Researcher: The target is the thiamine biosynthesis protein ThiS from a Gammaproteobacteria bacterium: MLLKVNGDSVEIDDGSNIDELLDMLEIPKTKVAVELNGVVIPNSELLGKALKDQDILEIVRAIGGG

The starting antibody Fv, each chain numbered sequentially, is: VH: EVQLQQSGAELVRPGALVKLSCKASGFTSTLYNIHWVKQRPEQGLELIGWIVTWLGLDIYDPKFQDKASITADTSSNTAYLQLSSLTSEDTAVYYCARSEGQVMEYWGQGTTLTVSS VL: DIKMTQSPSSMSASLGESVTITCKASRDIRNYLSWYQQKPWKSPKTLIYYADRLMDGVPSRFSGSGSGQDYSLTISSLESDDTATYYCLQTSSNVRTFGSGTKLELK

Structure prediction before any mutation:
């Protein structure tokens, strides 16, 4: 499936979740916040949040996290 | 043709500060990470740290936390390694490596830093 | 942080032989382990990623295996071009660590 991540196209296997996307992009999960289609996804829900073709993600640095 | 081009050799005195560069060219993806690797003469590889270039998110091995600063300029596709308070222990070759999907597929040619009194 | 114990530190072998290099992690690294070849005066070259996946253009006589904490690189049918130092790297944690290296020389 094809995603848009911070405005860039990213291809990932069908059935992947947000946690797997962060692993693929080599992003420290504790240091970022994730927004899926305009909705902030808590870190505790990343494993359970399946991605769909054409999903739009915004990944940003977490404030105050360390 | 894809490549990582590192800045030229440096000869510096103890206590100085140096900034090494790693310019990526020919790549199509903008979502990449840069790792900086130290190799002292006749020694093994040490990972200094790495940066998620498009987030500006830098991570360090604790033993380099007060020695190294990693930055990136995405408009020029260039990553930087700044080393401070240089000593003879900082004499080494420094490599940059580009990774996508946790694979360091592309390596720069290395930059030799010599710290002499 | 995760400690990587690589062995042996050096070895000699003859052309056509098979050799195995091992890396042991202090914790489960979930196959986030890669192998590198470095020849004198050259940058490292990636051989294997995700424990057992061969990089494009790397000869099939190189193979990786292992899981959990224990990983191996096997080089079969040794050629003179295989004279190099080999390193493992774990990327399971944010603080990423190389093994200490294995220097391979052919007799």
């Amino acid at each position: 499936m094809l995603l848009k991540v911070n405005g860039d196209s990213v291809e990932i296997d069908d059935g992947s979740n947000i946690d797997e996307l962060l692993d693929m992009l080599e992003i420290p999960k504790t240091k970022v916040a994730v927004e899926l289609n305009g909705v902030v996804i808590p870190n505790s829900e990343l494993l359970g949040k399946a991605l769909k073709d054409q999903d739009i993600l915004e990944i940003v640095r977490a404030i105050g996290g360390g | 043709e894809v490549q990582l081009q590192q800045s030229g050799a440096e000869l510096v005195r103890p206590g100085a500060l140096v900034k090494l560069s790693c310019k990526a060219s020919g790549f199509t993806s903008t979502l990449y990470n840069i790792h900086w690797v130290k190799q002292r003469p006749e020694q093994g590889l040490e990972l200094i740290g790495w940066i998620v270039t498009w987030l500006g998110l830098d991570i360090y091995d604790p033993k380099f936390q007060d020695k190294a600063s990693i930055t990136a300029d995405t408009s020029s596709n260039t990553a930087y390694l700044q080393l401070s308070s240089l000593t003879s222990e900082d004499t080494a070759v420094y490599y940059c490596a580009r990774s996508e999907g946790q694979v360091m597929e592309y390596w720069g040619q290395g930059t030799t830093l010599t710290v002499s009194s | 942080d995760i400690k990587m114990t690589q062995s042996p530190s050096s070895m000699s072998a003859s052309l056509g032989e098979s050799v195995t290099i091992t890396c042991k992690a202090s914790r489960d690294i979930r196959n986030y382990l890669s192998w590198y070849q470095q020849k004198p005066w050259k940058s490292p070259k990636t051989l294997i990623y995700y424990a057992d996946r061969l990089m494009d253009g790397v000869p099939s006589r190189f193979s990786g295996s292992g899981s959990g904490q224990d990983y191996s690189l096997t080089i079969s049918s040794l050629e003179s071009d295989d004279t190099a130092t080999y390193y493992c790297l774990q990327t399971s944690s944010n603080v990423r660590t190389f093994g200490s290296g294995t220097k391979l020389e052919l007799k």

Modeller: All structures and binding effects here are computed, not measured.

Researcher: How does binding shift, if at all, with heavy Leu31 to Phe and heavy Val52 to Thr?

Modeller: Predicted binding hardly shifts, so the starting design stays. Phe31 keeps leucine's contacts with target Val5 and Asp8 and adds Val10 and Leu25. Thr52, like valine, only grazes the target. Heavy Asn33 loses its hydrogen bond to target Leu25's backbone, possibly offsetting the added packing.

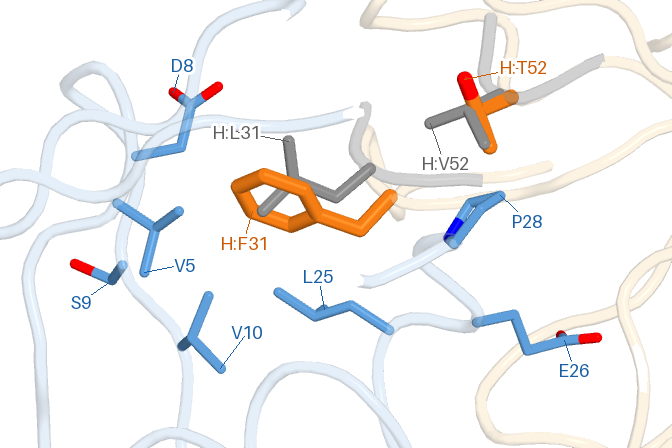
Heavy Leu31 to Phe and Val52 to Thr near target Val5 and Glu26, with old side chains gray, new ones orange and target residues blue. Only one of the repeated predictions is pictured each time, with dashes for its possible hydrogen bonds; the text goes by what most predictions agree on, which may be fewer bonds.

Researcher: Heavy Trp54 to Ser with heavy Leu57 to Tyr: tighter, looser or the same?

Modeller: Looser, the prediction says. Trp54 lies against target Val5, Asn6, Leu25 and Ile27, and Leu57 against Pro28 and Lys31. Serine probably sacrifices hydrophobic packing, but the new complex cannot be placed reliably.

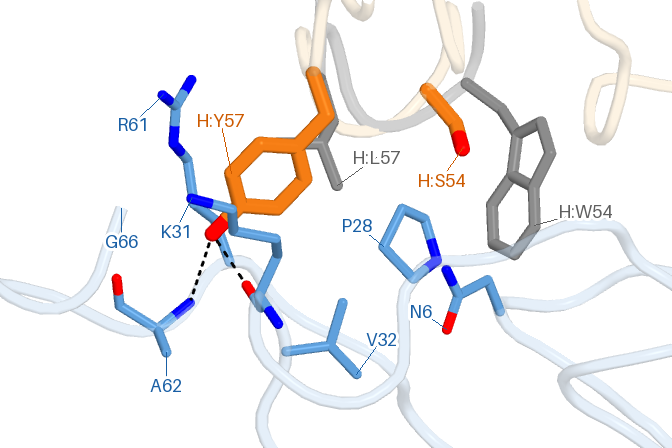
Heavy Trp54 to Ser and Leu57 to Tyr near target Asn6 and Lys31.

Researcher: Rate heavy Leu31 to Ala with light Tyr32 to Glu for affinity.

Modeller: Strongly negative, as modelled. Alanine may shed leucine's packing on target Val5, and glutamate may repel target Asp23, which Tyr32 skims. The new contacts are too uncertain to tell.

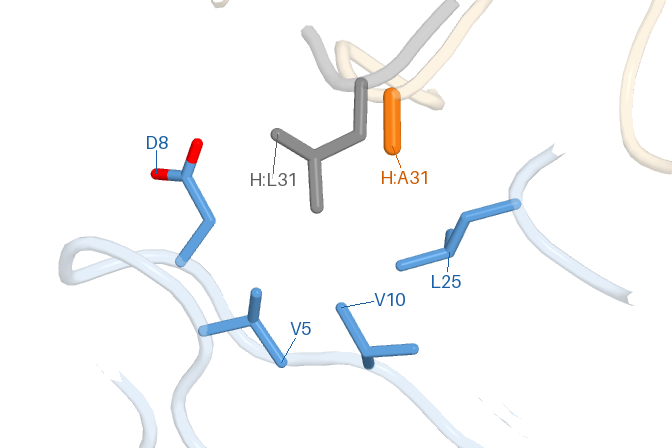
Heavy Leu31 to Ala near target Val5 and Asp8.

Researcher: Would heavy Leu55 to Gln with light Asn94 to Trp leave binding unaffected?

Modeller: No, predicted binding drops sharply. Leu55 rests against target Ile27 and Ile59, and Asn94 against Pro28. Polar glutamine may suit those isoleucines poorly and tryptophan may crowd the proline, though no dependable structure supports either explanation.

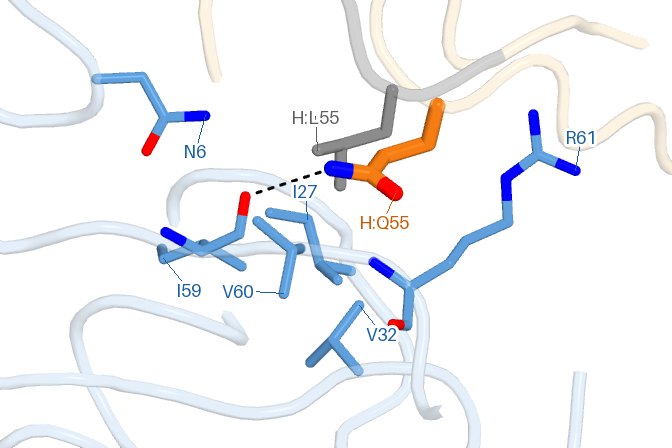
Heavy Leu55 to Gln near target Ile27 and Ile59.

Researcher: How does binding respond to heavy Gly101 to Trp with light Arg30 to Lys?

Modeller: It is predicted to rise, making this the best design so far. In CDR-H3, Gly101 offers a backbone hydrogen bond to target Met24. Trp101 instead covers hydrophobic target Val10, Ile12, Leu21, Met24 and Leu25, while heavy Gln102 takes over that bond. Lys30, replacing an unengaged arginine, forms a salt bridge with target Asp23, though near the target's like-charged Lys29. Either mutation could contribute.

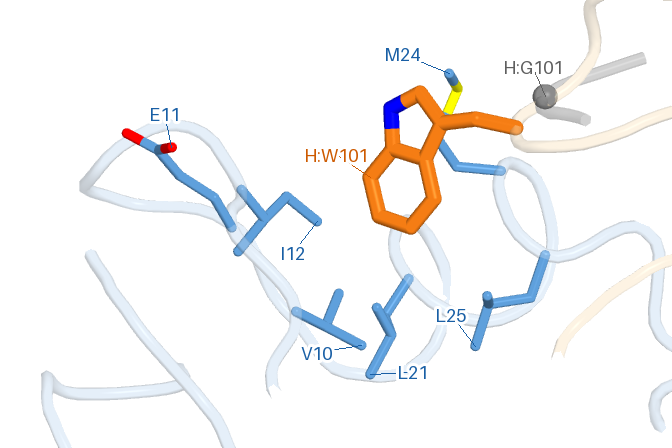
Heavy Gly101 to Trp near target Val10, Ile12 and Leu21.

Researcher: What is the verdict on heavy Ser99 to Asn with light Arg96 to Trp?

Modeller: Looser predicted binding than the best design so far. Asn99 preserves serine's hydrogen bond to target Glu26, but Trp96 trades a salt bridge with that glutamate for packing. Other contacts come and go, and new hydrogen bonds to Glu26 apparently fail to compensate.

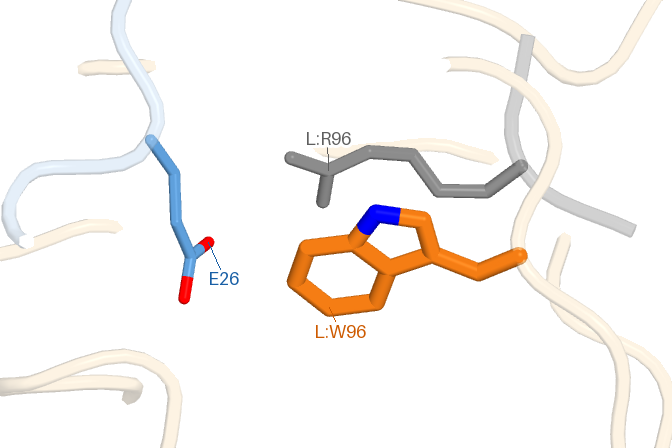
Light Arg96 to Trp beside target Glu26.

Researcher: Is heavy Leu55 to Ile with heavy Ser99 to Tyr positive, negative or null?

Modeller: Strongly negative for computed affinity. Ile55 retains target Ile27 and Ile59 and adds Val60 and Arg61; Tyr99 keeps the hydrogen bond to target Glu26 and adds packing. Yet heavy Trp101 loses target Val10, Ile12 and Leu21, which may outweigh those gains.

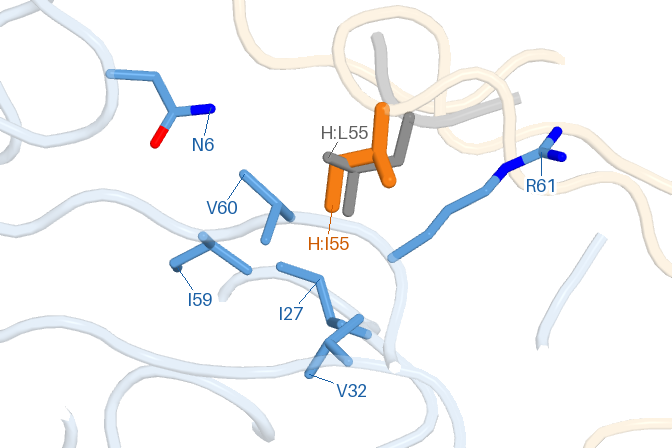
Heavy Leu55 to Ile near target Ile27 and Ile59.

Researcher: Is binding unaffected by heavy Asn33 to Ala with heavy Gly56 to Tyr?

Modeller: No, it is expected to rise, and both mutations carry forward. Ala33 gives up hydrogen bonds to the backbone of target Leu25 and Glu26, while Tyr56 keeps glycine's backbone bond to target Arg61. Light Tyr32 gains a hydrogen bond to target Asp23, but the contacts don't clearly explain the improvement.

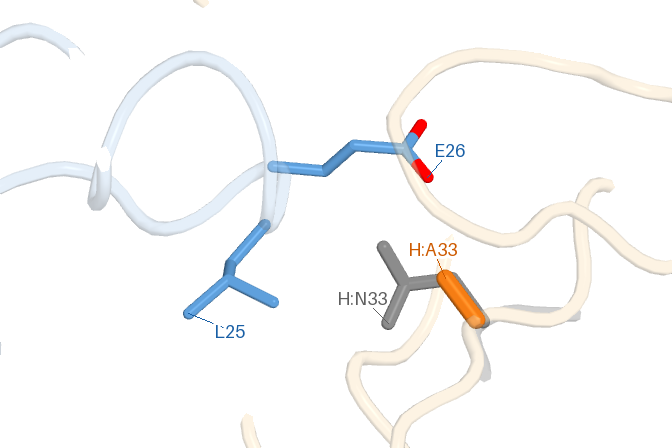
Heavy Asn33 to Ala near target Leu25 and Glu26.

Researcher: Does binding shift with heavy Trp101 to Tyr and heavy Gln102 to Lys?

Modeller: Far downward, in the prediction. Tyr101 reaches only Met24 and Leu25 of the target's hydrophobic patch. Lys102 swaps hydrogen bonds to the backbone of target Asp23 and Met24 for a salt bridge with Asp23, while light Lys30 loses its own. The ionic pairing seems merely relocated as packing shrinks.

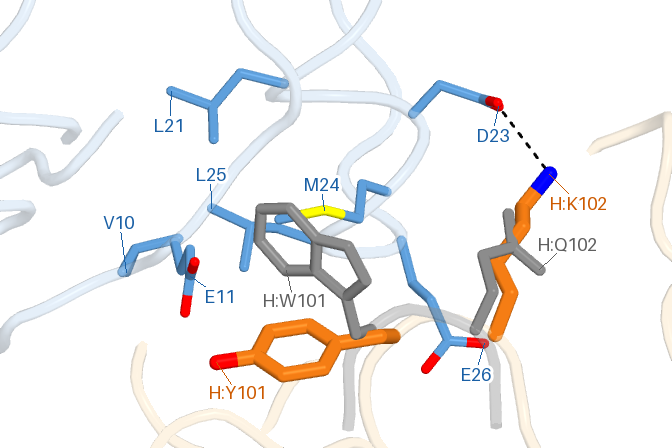
Heavy Trp101 to Tyr and Gln102 to Lys near target Asp23 and Met24.

Researcher: Give a verdict on heavy Trp54 to Phe with heavy Leu55 to Phe.

Modeller: Much looser, as modelled. Trp54 meets target Asn6, Leu25 and Ile27, whereas Phe54 just brushes Asn6. Phe55 keeps leucine's contacts, adding target Val60 and a backbone hydrogen bond to Arg61, apparently too little in exchange. Light Tyr32 also loses its bond to target Asp23.

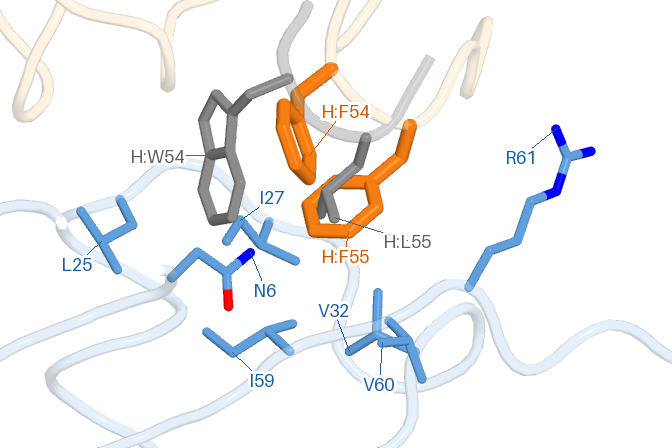
Heavy Trp54 to Phe and Leu55 to Phe near target Asn6 and Ile27.

Researcher: How do heavy Leu55 to Asp and heavy Trp101 to Leu rate together?

Modeller: Very negative for predicted affinity, with no trustworthy bound structure. Both original residues cover hydrophobic target surface. Aspartate would plausibly put charge beside target Ile27 and Ile59, and leucine offers less reach than tryptophan.

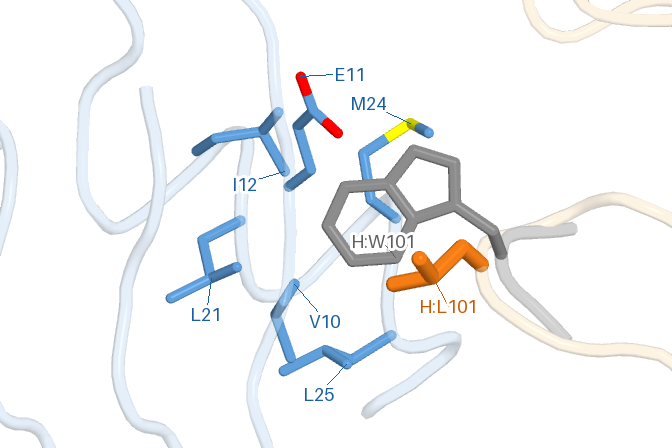
Heavy Trp101 to Leu near target Leu21 and Met24.

Researcher: Would binding stay the same with heavy Thr30 to Tyr and heavy Trp101 to Ile?

Modeller: No, computed binding falls steeply. Tyr30 still hydrogen-bonds to target Asp8, now through its backbone. Ile101 retains only target Met24, and light-chain contacts with target Asp23 and Met24 are lost. Reduced hydrophobic coverage probably contributes.

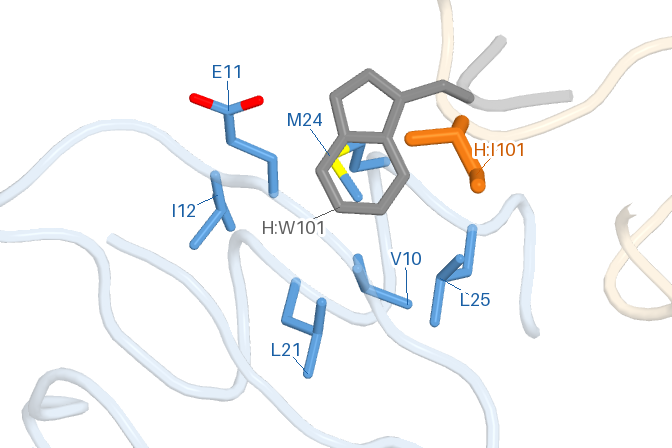
Heavy Trp101 to Ile near target Val10 and Met24.

Researcher: What shift, if any, follows light Tyr50 to Phe with light Asp52 to Asn?

Modeller: Predicted binding moves upward, so this becomes the best design so far. CDR-L2 loses a hydroxyl and a negative charge. Neither position consistently touches the target before or after, so contacts leave the gain unexplained.

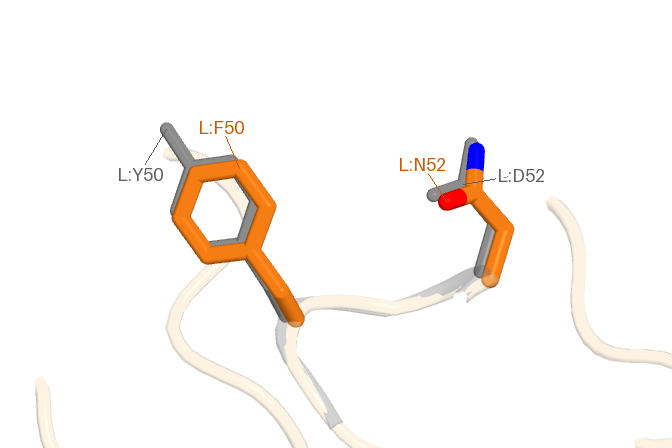
Light Tyr50 to Phe and Asp52 to Asn, with no target residue close enough to draw.

Researcher: Tighter, looser or the same for heavy Trp50 to Leu with heavy Leu57 to Ile?

Modeller: About the same by prediction, so neither is kept. Leu50 loses tryptophan's hydrogen bond to target Glu26's backbone, and heavy His35 also releases Glu26. Ile57 extends leucine's contact with target Lys31 to Pro28 and Arg61, perhaps balancing the losses.

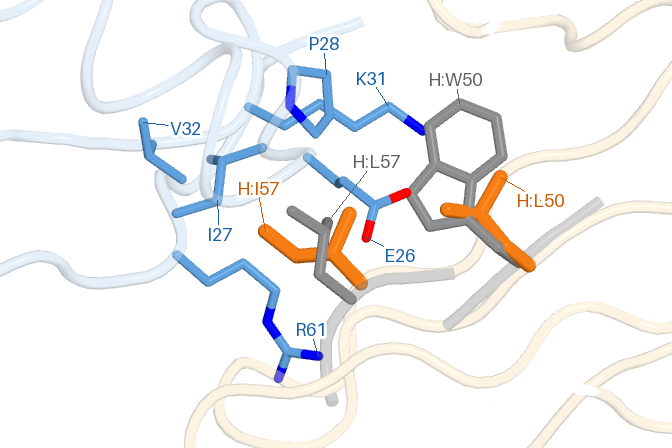
Heavy Trp50 to Leu and Leu57 to Ile near target Glu26 and Lys31.

Researcher: Rate light Lys30 to Glu with light Tyr32 to Asn.

Modeller: Strongly negative for expected affinity. Lys30 by now has no stable target contact, and neither does Glu30. Asn32 forfeits tyrosine's packing against target Asp23 and Met24. That loss could matter, as could negative charge near this acidic helix.

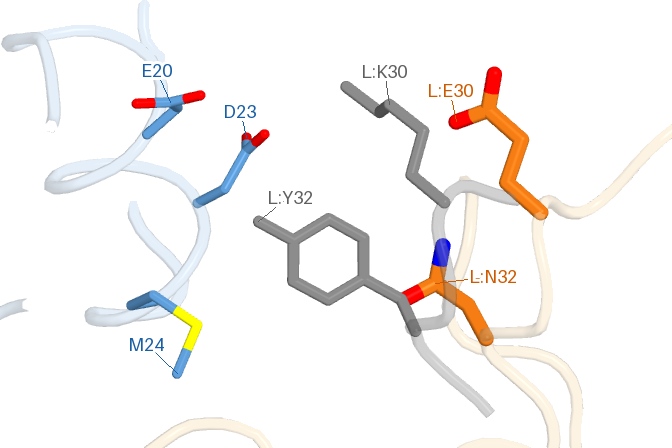
Light Lys30 to Glu and Tyr32 to Asn with target Glu20, Asp23 and Met24.

Researcher: Which design is best overall?

Modeller: The one combining heavy Ala33, Tyr56 and Trp101 with light Lys30, Phe50 and Asn52. It is predicted to bind far better than the start, with a confidently modelled interface: VH: EVQLQQSGAELVRPGALVKLSCKASGFTSTLYAIHWVKQRPEQGLELIGWIVTWLYLDIYDPKFQDKASITADTSSNTAYLQLSSLTSEDTAVYYCARSEWQVMEYWGQGTTLTVSS VL: DIKMTQSPSSMSASLGESVTITCKASRDIKNYLSWYQQKPWKSPKTLIYFANRLMDGVPSRFSGSGSGQDYSLTISSLESDDTATYYCLQTSSNVRTFGSGTKLELK

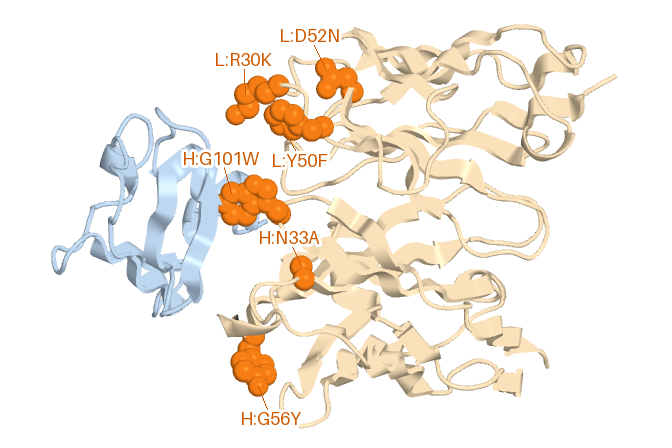
The final complex, with the target pale blue, the binder pale orange and mutated side chains as orange spheres.

Researcher: What does this target want from a binder?

Modeller: The predictions favor broad hydrophobic coverage: heavy Trp101 across target Val10, Ile12, Leu21, Met24 and Leu25, heavy Trp54 over target Val5, Leu25 and Ile27, and aliphatic heavy Leu55 against target Ile27 and Ile59. They also favor aromatic light Tyr32 beside target Asp23 and Met24, with positive light Arg96 and small, polar heavy Ser99 around target Glu26.

They disfavor smaller replacements for those tryptophans, polar residues at heavy 55, and acidic ones at light 30 or 32. Because the mutations come in pairs, each single-position preference remains an inference.